# Fitting a nanobody to the helices of RuvC

A helical protein surface poses an awkward chemical problem. Much of its backbone is already hydrogen-bonded to itself, and its greasy side chains lie among polar ones that are costly to pull out of water. A nanobody faced such a surface, along with a neighbouring loop, on RuvC, the bacterial enzyme that cuts Holliday junctions.

Target sequence: MVILGIDPGVATTGYGVIKFSESGESCIFVYGIISSSARERFSKRLLKIYQELKKIIKKYKPDLLAIENIYFAKNAKTAINVGKAIGVILLLGEEKKIPFLELTPLQVKQSLTGFGRADKAQVQNMVKRLLGLSKIPKPDDAADALAMALTAHQYNKTYEKNKACSS

Starting nanobody: EVQLLESGGGLVQPGGSLRLSCAASGFTEPTISDYWVRQAPGKGPEWVSTILPVYRAFYYADSVKGRFTISRDNSKNTLYLQMNSLRAEDTAVYYCAKLTVNPGGQPSTYRGQGTLVTVSS

Computed backbone of the complex, before any changes:
Amino acid sequence: MVILGIDPGVATTGYGVIKFSESGESCIFVYGIISSSARERFSKRLLKIYQELKKIIKKYKPDLLAIENIYFAKNAKTAINVGKAIGVILLLGEEKKIPFLELTPLQVKQSLTGFGRADKAQVQNMVKRLLGLSKIPKPDDAADALAMALTAHQYNKTYEKNKACSS
Amino acid sequence: EVQLLESGGGLVQPGGSLRLSCAASGFTEPTISDYWVRQAPGKGPEWVSTILPVYRAFYYADSVKGRFTISRDNSKNTLYLQMNSLRAEDTAVYYCAKLTVNPGGQPSTYRGQGTLVTVSS
């Protein structure tokens, strides 16, 4: 199963693509960020996010998108702008017929550490450990995107076991 | 009705050992994680240890690494915490907890009533 994790943002969108085997092994296909300048027209910045994620989807053919939901924003302008980026990503997922899971920071912390009060460093260390990496992935937005994919896998694996009892 | 029931707490001398148990019953939803949290008198909750079944991973707070061991017996639906080399600072009420998920993807957190561990001469 291949999962694309996304940490949405206008200036910087994090992404990470992980393949999960049935035996529980994981393999990172790619991770990184999509960046754009504040000097570009806002709509052109959204187009870049769409086009770059479309290339990633075409190359790695994910079975599931894992997207961070916004619960806390420092100001209304920032929240609106990130919401527009999320809208573009959701539209792309629907266009490509890929199901998605929206995740909160609390769900990620609880799922990867078992404790909702885990700090960011603890979550990132679990990402490193679960993926067998020698270093915590950088930049932080890419590490967060990998955390989204790991959390979605855990939720999806649990859901599949539960669904196996239905027709 | 879902229930988490801790047992095995008590009074022990420094350097001693205790094994805490947490019997789970009535759960129909699959488990994302099982974990232990403790609360010392006058302090907030402190995470102790977690099991992530999907990843077959176990991990511990730095304060308990090498002294405590988390385990689970799936046939008895029971979570354990083996506590060795106990110190006065381990004195707390210990709670077991479980994070589950429903078919709609909504998580639920459950916590037992706790069992008191007192480490004193």

All structures and binding changes described here were predicted by a computational model rather than observed in an experiment. Numbering runs sequentially along each chain and follows no antibody scheme. Each round altered the working design, meaning the best nanobody up to that point, in its binding loops (CDR1, CDR2 and CDR3).

## CDR1 and CDR2 along the target's leucines

Round 1 introduced S33I in CDR1, which was predicted to strengthen binding. The serine had only grazed target Q110 and G114, whereas isoleucine rested against target L112, T113 and G114. Binder V101 also reached target Y159. A nonpolar side chain may have suited this spot better than a hydroxyl, and S33I entered the working design.

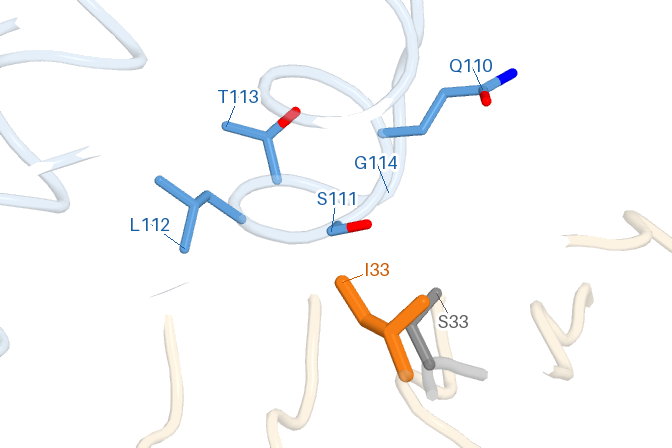
S33I beside target L112, T113 and G114, with the old side chain in gray, the new one in orange and target residues in blue. Throughout, dashed lines are the polar contacts of just the one model drawn; the text counts only contacts that most of the models share.

Round 2 tried L52Q in CDR2, and predicted binding weakened sharply. Leucine had nestled against target L112 and L130; with glutamine, the model could not place the nanobody reliably. An amide between these leucines would probably give up water without finding hydrogen-bond partners in return. L52 stayed.

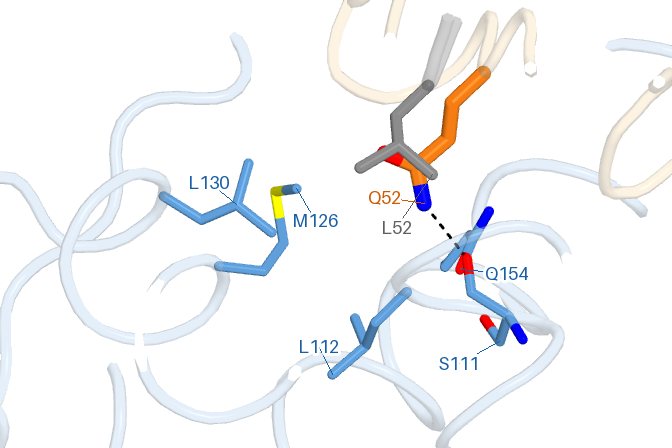
L52Q among target L112, M126 and L130.

Round 3 paired Y55R with F58L, both in CDR2, and was predicted to weaken binding greatly. Binder Y55 had lain among target F20, L130, L150, H153 and Q154, hydrogen-bonding to the L150 backbone, while binder F58 had no consistent partner. The variant gave no dependable complex and was dropped. Putting a charge into a largely nonpolar pocket was the likelier cause, although the substitutions were not separated.

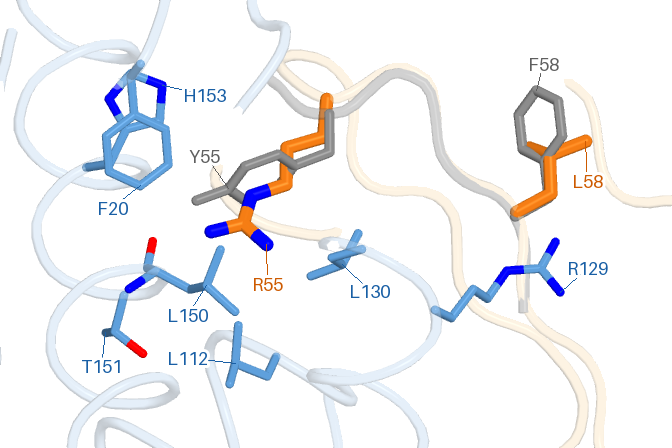
Y55R and F58L, laid onto the earlier pose, near target F20, R129, L130, L150 and H153.

Round 4 combined P30N and I33A in CDR1 with F58T in CDR2, leaving predicted binding about the same. Proline had touched target T158, Y159 and N162, but asparagine only brushed N162. Alanine lost the isoleucine's packing, and position 58 still had no lasting contact.

The nanobody also shifted. Its T50 lost a hydrogen bond to the target T113 backbone, while its Y35 gained one to the target S111 backbone and its P45 backbone gained one to target Q122. Gains and losses may have cancelled, and the working design was unchanged.

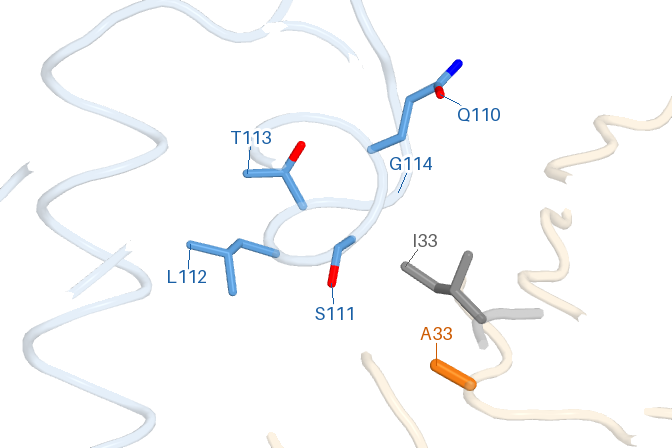
I33A beside target L112, T113 and G114.

## CDR3 against the helices

In round 5, the CDR3 substitutions L99N and P103R were predicted to strengthen binding. Leucine had simply leaned on target Q110, whereas asparagine hydrogen-bonded to the backbone of target Q110 and G114. Backbone groups are often left unpaired where a helix gives way to a loop, which makes a short amide a plausible partner.

Arginine kept the proline's contact with target Y159 and added a backbone hydrogen bond to it, although binder I32 stopped packing against target Q154. Both substitutions were carried forward, with their separate contributions unknown.

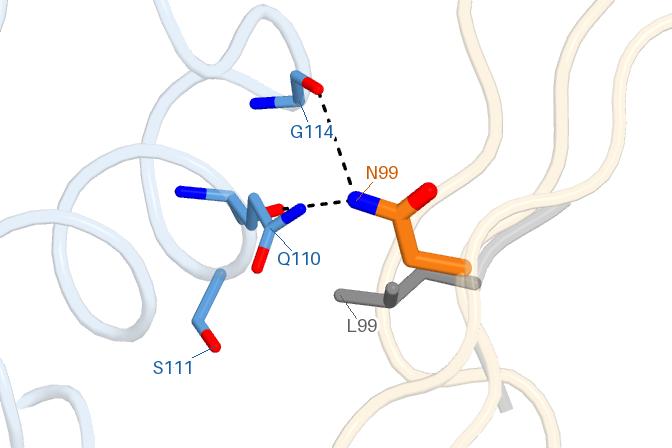
L99N next to target Q110, S111 and G114.

Round 6 made G105S and P107L, also in CDR3, and predicted binding strengthened substantially. Glycine had hardly reached the target, but serine lay against target Y155 and made a backbone hydrogen bond with target Q107. Leucine exchanged the proline's contact with that glutamine for target Q110 and S111. Binder I32 regained its packing against target Q154 but lost its hydrogen bond there. Together the substitutions may have let the loop sit more snugly, and both were kept.

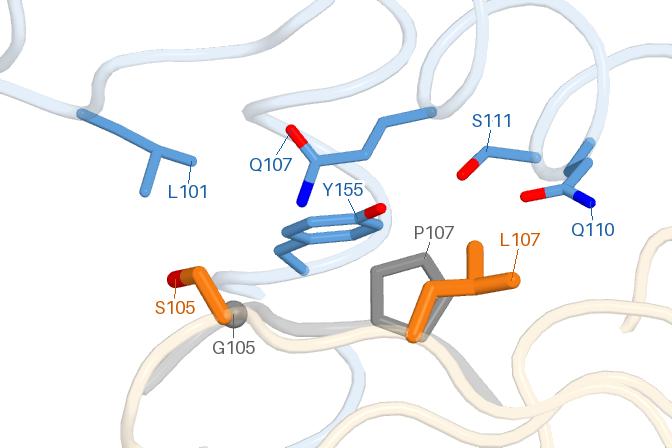
G105S and P107L near target Q107, Q110, S111 and Y155.

## The CDR2 contacts and the target's tyrosines

Round 7 tested L52D with F58L, a pair predicted to weaken binding severely. No trustworthy bound arrangement emerged, and neither was adopted. Position 58 had been making no stable contact, so suspicion fell on the aspartate: a carboxylate would be expensive to bury against target L112 and L130.

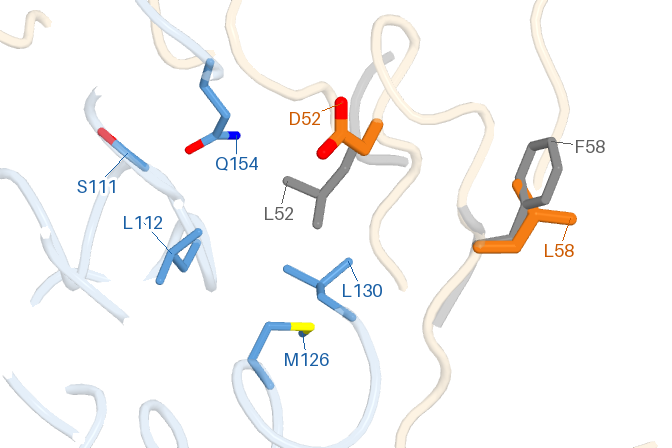
L52D and F58L, laid onto the earlier pose, with target L112, M126 and L130.

Round 8 brought Y55V and R103K, and the prediction was much weaker binding. The model found no convincing placement, so the working design stood. Lysine preserved the charge of the arginine beside target Y159. Valine was the more drastic change, probably too short to fill the tyrosine's pocket and lacking a hydroxyl for the target L150 backbone.

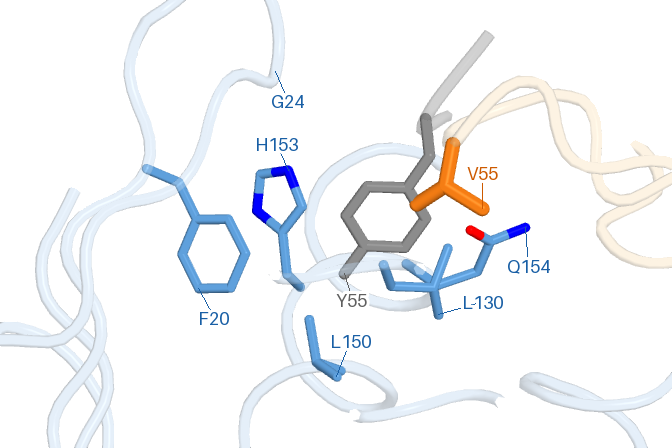
Y55V among target F20, L130, L150, H153 and Q154.

In round 9, V101S and R103V in CDR3 were predicted to weaken binding markedly. Serine still touched target Y155 but lost the packing and backbone hydrogen bond that V101 had made with target Y159. The new valine at 103 touched Y159 without the arginine's backbone bond. A looser hold on that tyrosine could explain the result, and the pair was discarded.

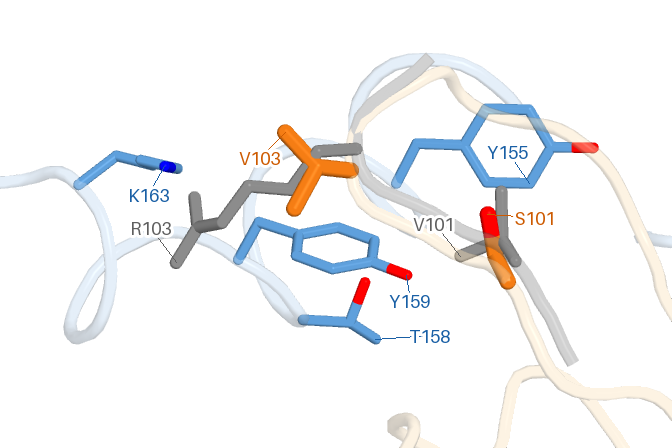
V101S and R103V beside target Y155, T158 and Y159.

Round 10 installed Y55W and N99F, which weakened predicted binding by a wide margin. The nanobody could not be positioned with any certainty, and the variant was set aside. Tryptophan may have crowded the pocket around target L150, while phenylalanine's ring could not reproduce the asparagine's hydrogen bonds to target Q110 and G114. Either could have been responsible.

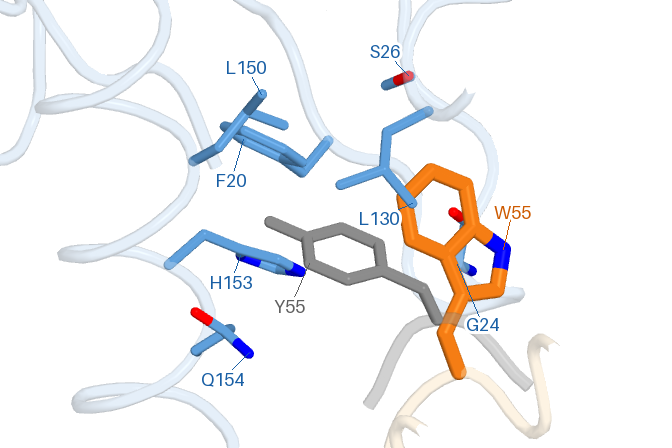
Y55W, laid onto the earlier pose, among target F20, L130, L150 and H153.

Round 11 joined R103K to L107Y and was predicted to weaken binding. The local contacts did not explain this. Lysine retained the interactions with target Y159 and added a backbone bond to target Y155, while tyrosine touched target Q107, Q110 and S111 and hydrogen-bonded to S111. The cost may have lain farther away, where binder Y55 lost its packing with target F20 and L150, and binder I32 with target Y155. Neither substitution was kept.

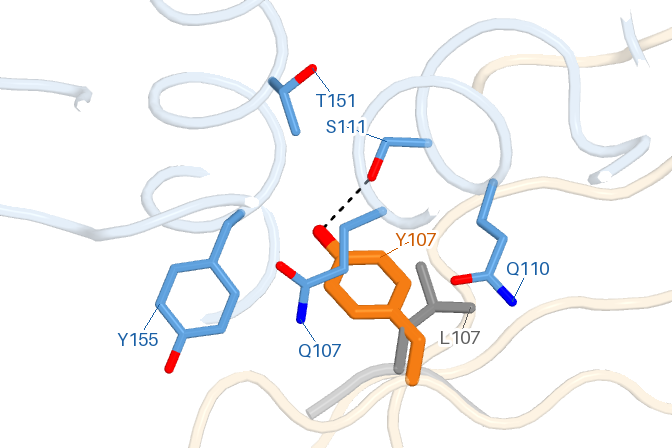
L107Y near target Q107, Q110 and S111.

Round 12 made R103G alone, and predicted binding weakened. Glycine only skimmed target Y159, losing both the packing and the backbone hydrogen bond. A side chain here probably helped to steady the loop against the ring, so arginine remained.

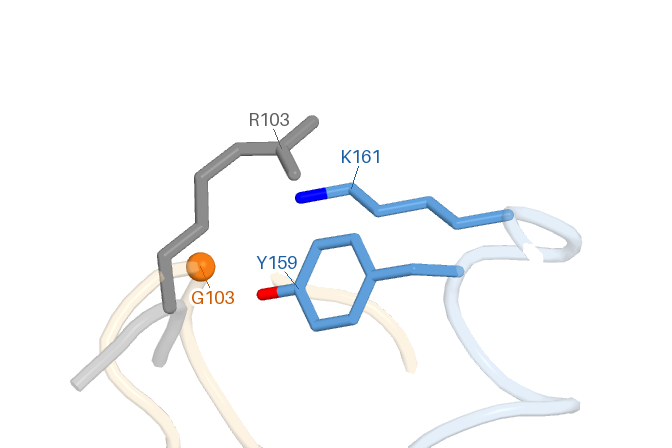
R103G with target Y159 and K161.

## The target loop and the neighbouring hydrophobic patch

Round 13 removed hydroxyls through Y35F in CDR1 and Y55F in CDR2, a change predicted to weaken binding considerably. The hydrogen bonds to the backbone of target G114 and L150 disappeared, and the nanobody moved. Binder F35 lay against target L112, T113 and G114, but F55 left most of its pocket, touching target G24 and H153. One or both hydroxyls seemed to hold the interface in register, and the tyrosines stayed.

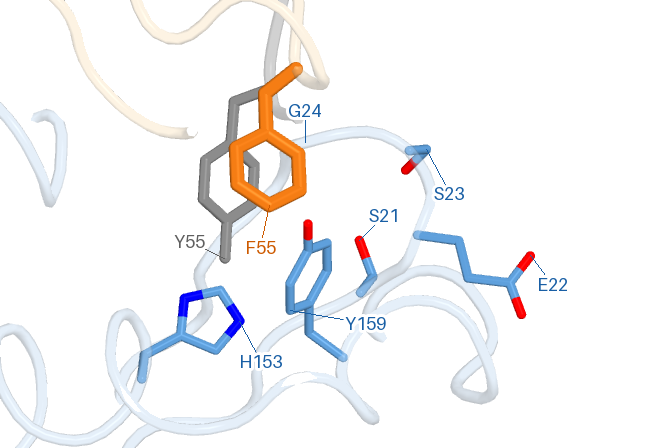
Y55F, with the old binder laid onto the new pose, near target G24 and H153.

Round 14 combined T31P and I33A in CDR1 with Y59A in CDR2, and was predicted to strengthen binding. Each position actually touched less. Proline lost the threonine's glancing contact with target T158, A33 merely grazed target Q110 and G114, and A59 kept target M126 while releasing R129 and L130.

Elsewhere, binder I32 recovered its backbone bond to target Q154, and framework residues V37 and P45 met target F115 and R117, respectively. Smaller side chains may have let the framework settle closer, or proline may have stiffened CDR1. All three substitutions were carried forward, with none individually credited.

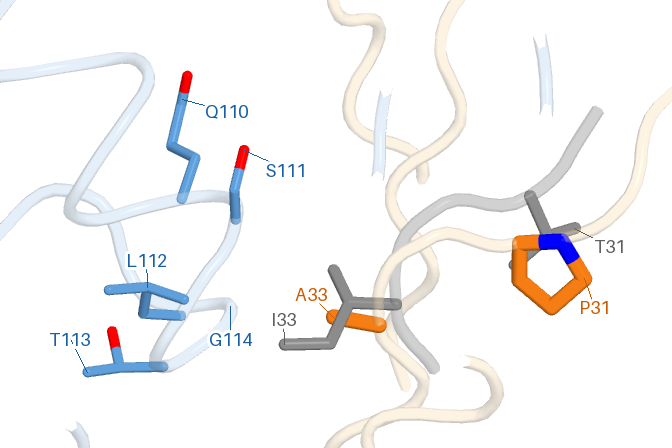
I33A and T31P with target Q110 through G114.

Round 15 tried L52S, and binding was predicted to weaken drastically. Leucine had been bridging target L112, M126 and L130, and the serine variant yielded no credible complex. A small polar side chain presumably left that patch poorly covered, so leucine was retained.

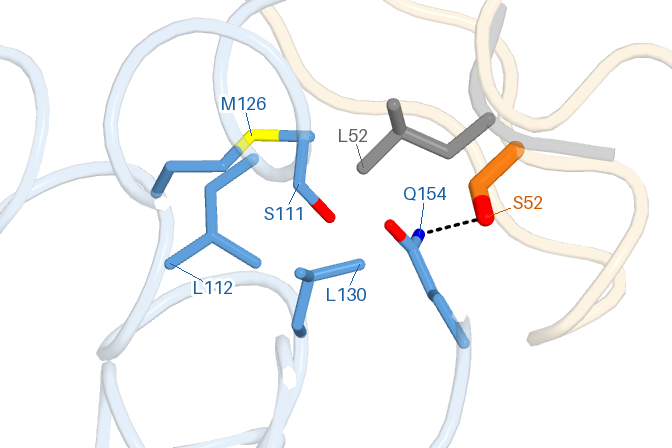
L52S among target L112, M126 and L130.

## The whole interface

The best design was the one from round 14, predicted to bind far more strongly than the start. It differed from the start by T31P, S33A, Y59A, L99N, P103R, G105S and P107L.

Final nanobody: EVQLLESGGGLVQPGGSLRLSCAASGFTEPPIADYWVRQAPGKGPEWVSTILPVYRAFAYADSVKGRFTISRDNSKNTLYLQMNSLRAEDTAVYYCAKNTVNRGSQLSTYRGQGTLVTVSS

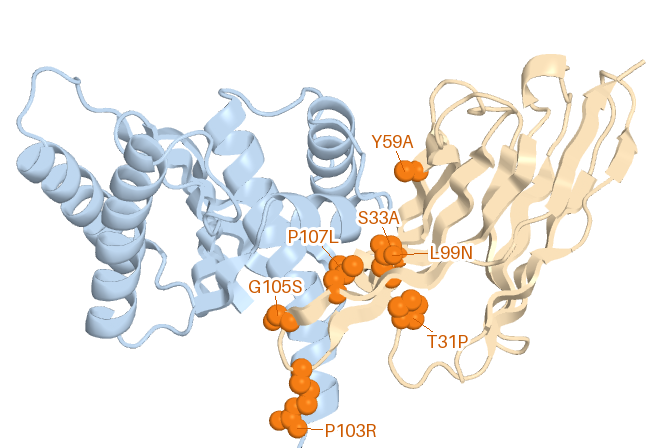
The final complex, with the target in pale blue, the binder in pale orange and side chains that differ from the start as orange spheres.

The predictions favored a CDR2 anchored by leucine at 52, covering target L112, M126 and L130, and by tyrosine at 55, filling the adjacent pocket and bonding to the target L150 backbone. Every variant with a polar or charged residue at 52, or any replacement at 55, fared far worse, although 55 was never changed alone.

In CDR3, they favored a short amide at 99 for the target's backbone, valine at 101 and arginine at 103 along target Y155 and Y159, and serine at 105 paired with leucine at 107. Most of that evidence came from combined substitutions. Around the target's T113 to F115 stretch, binder Y35, W47 and T50 supplied hydrogen bonds and packing, while binder I32 lay against target S111, Q154 and Y155. Alanine sufficed at binder positions 33 and 59 in the final combination.

The changes to avoid, according to these predictions, were polarity on the leucine patch, glycine at 103, removal of both tyrosine hydroxyls at 35 and 55, and extra contacts that came at the expense of Y55's fit.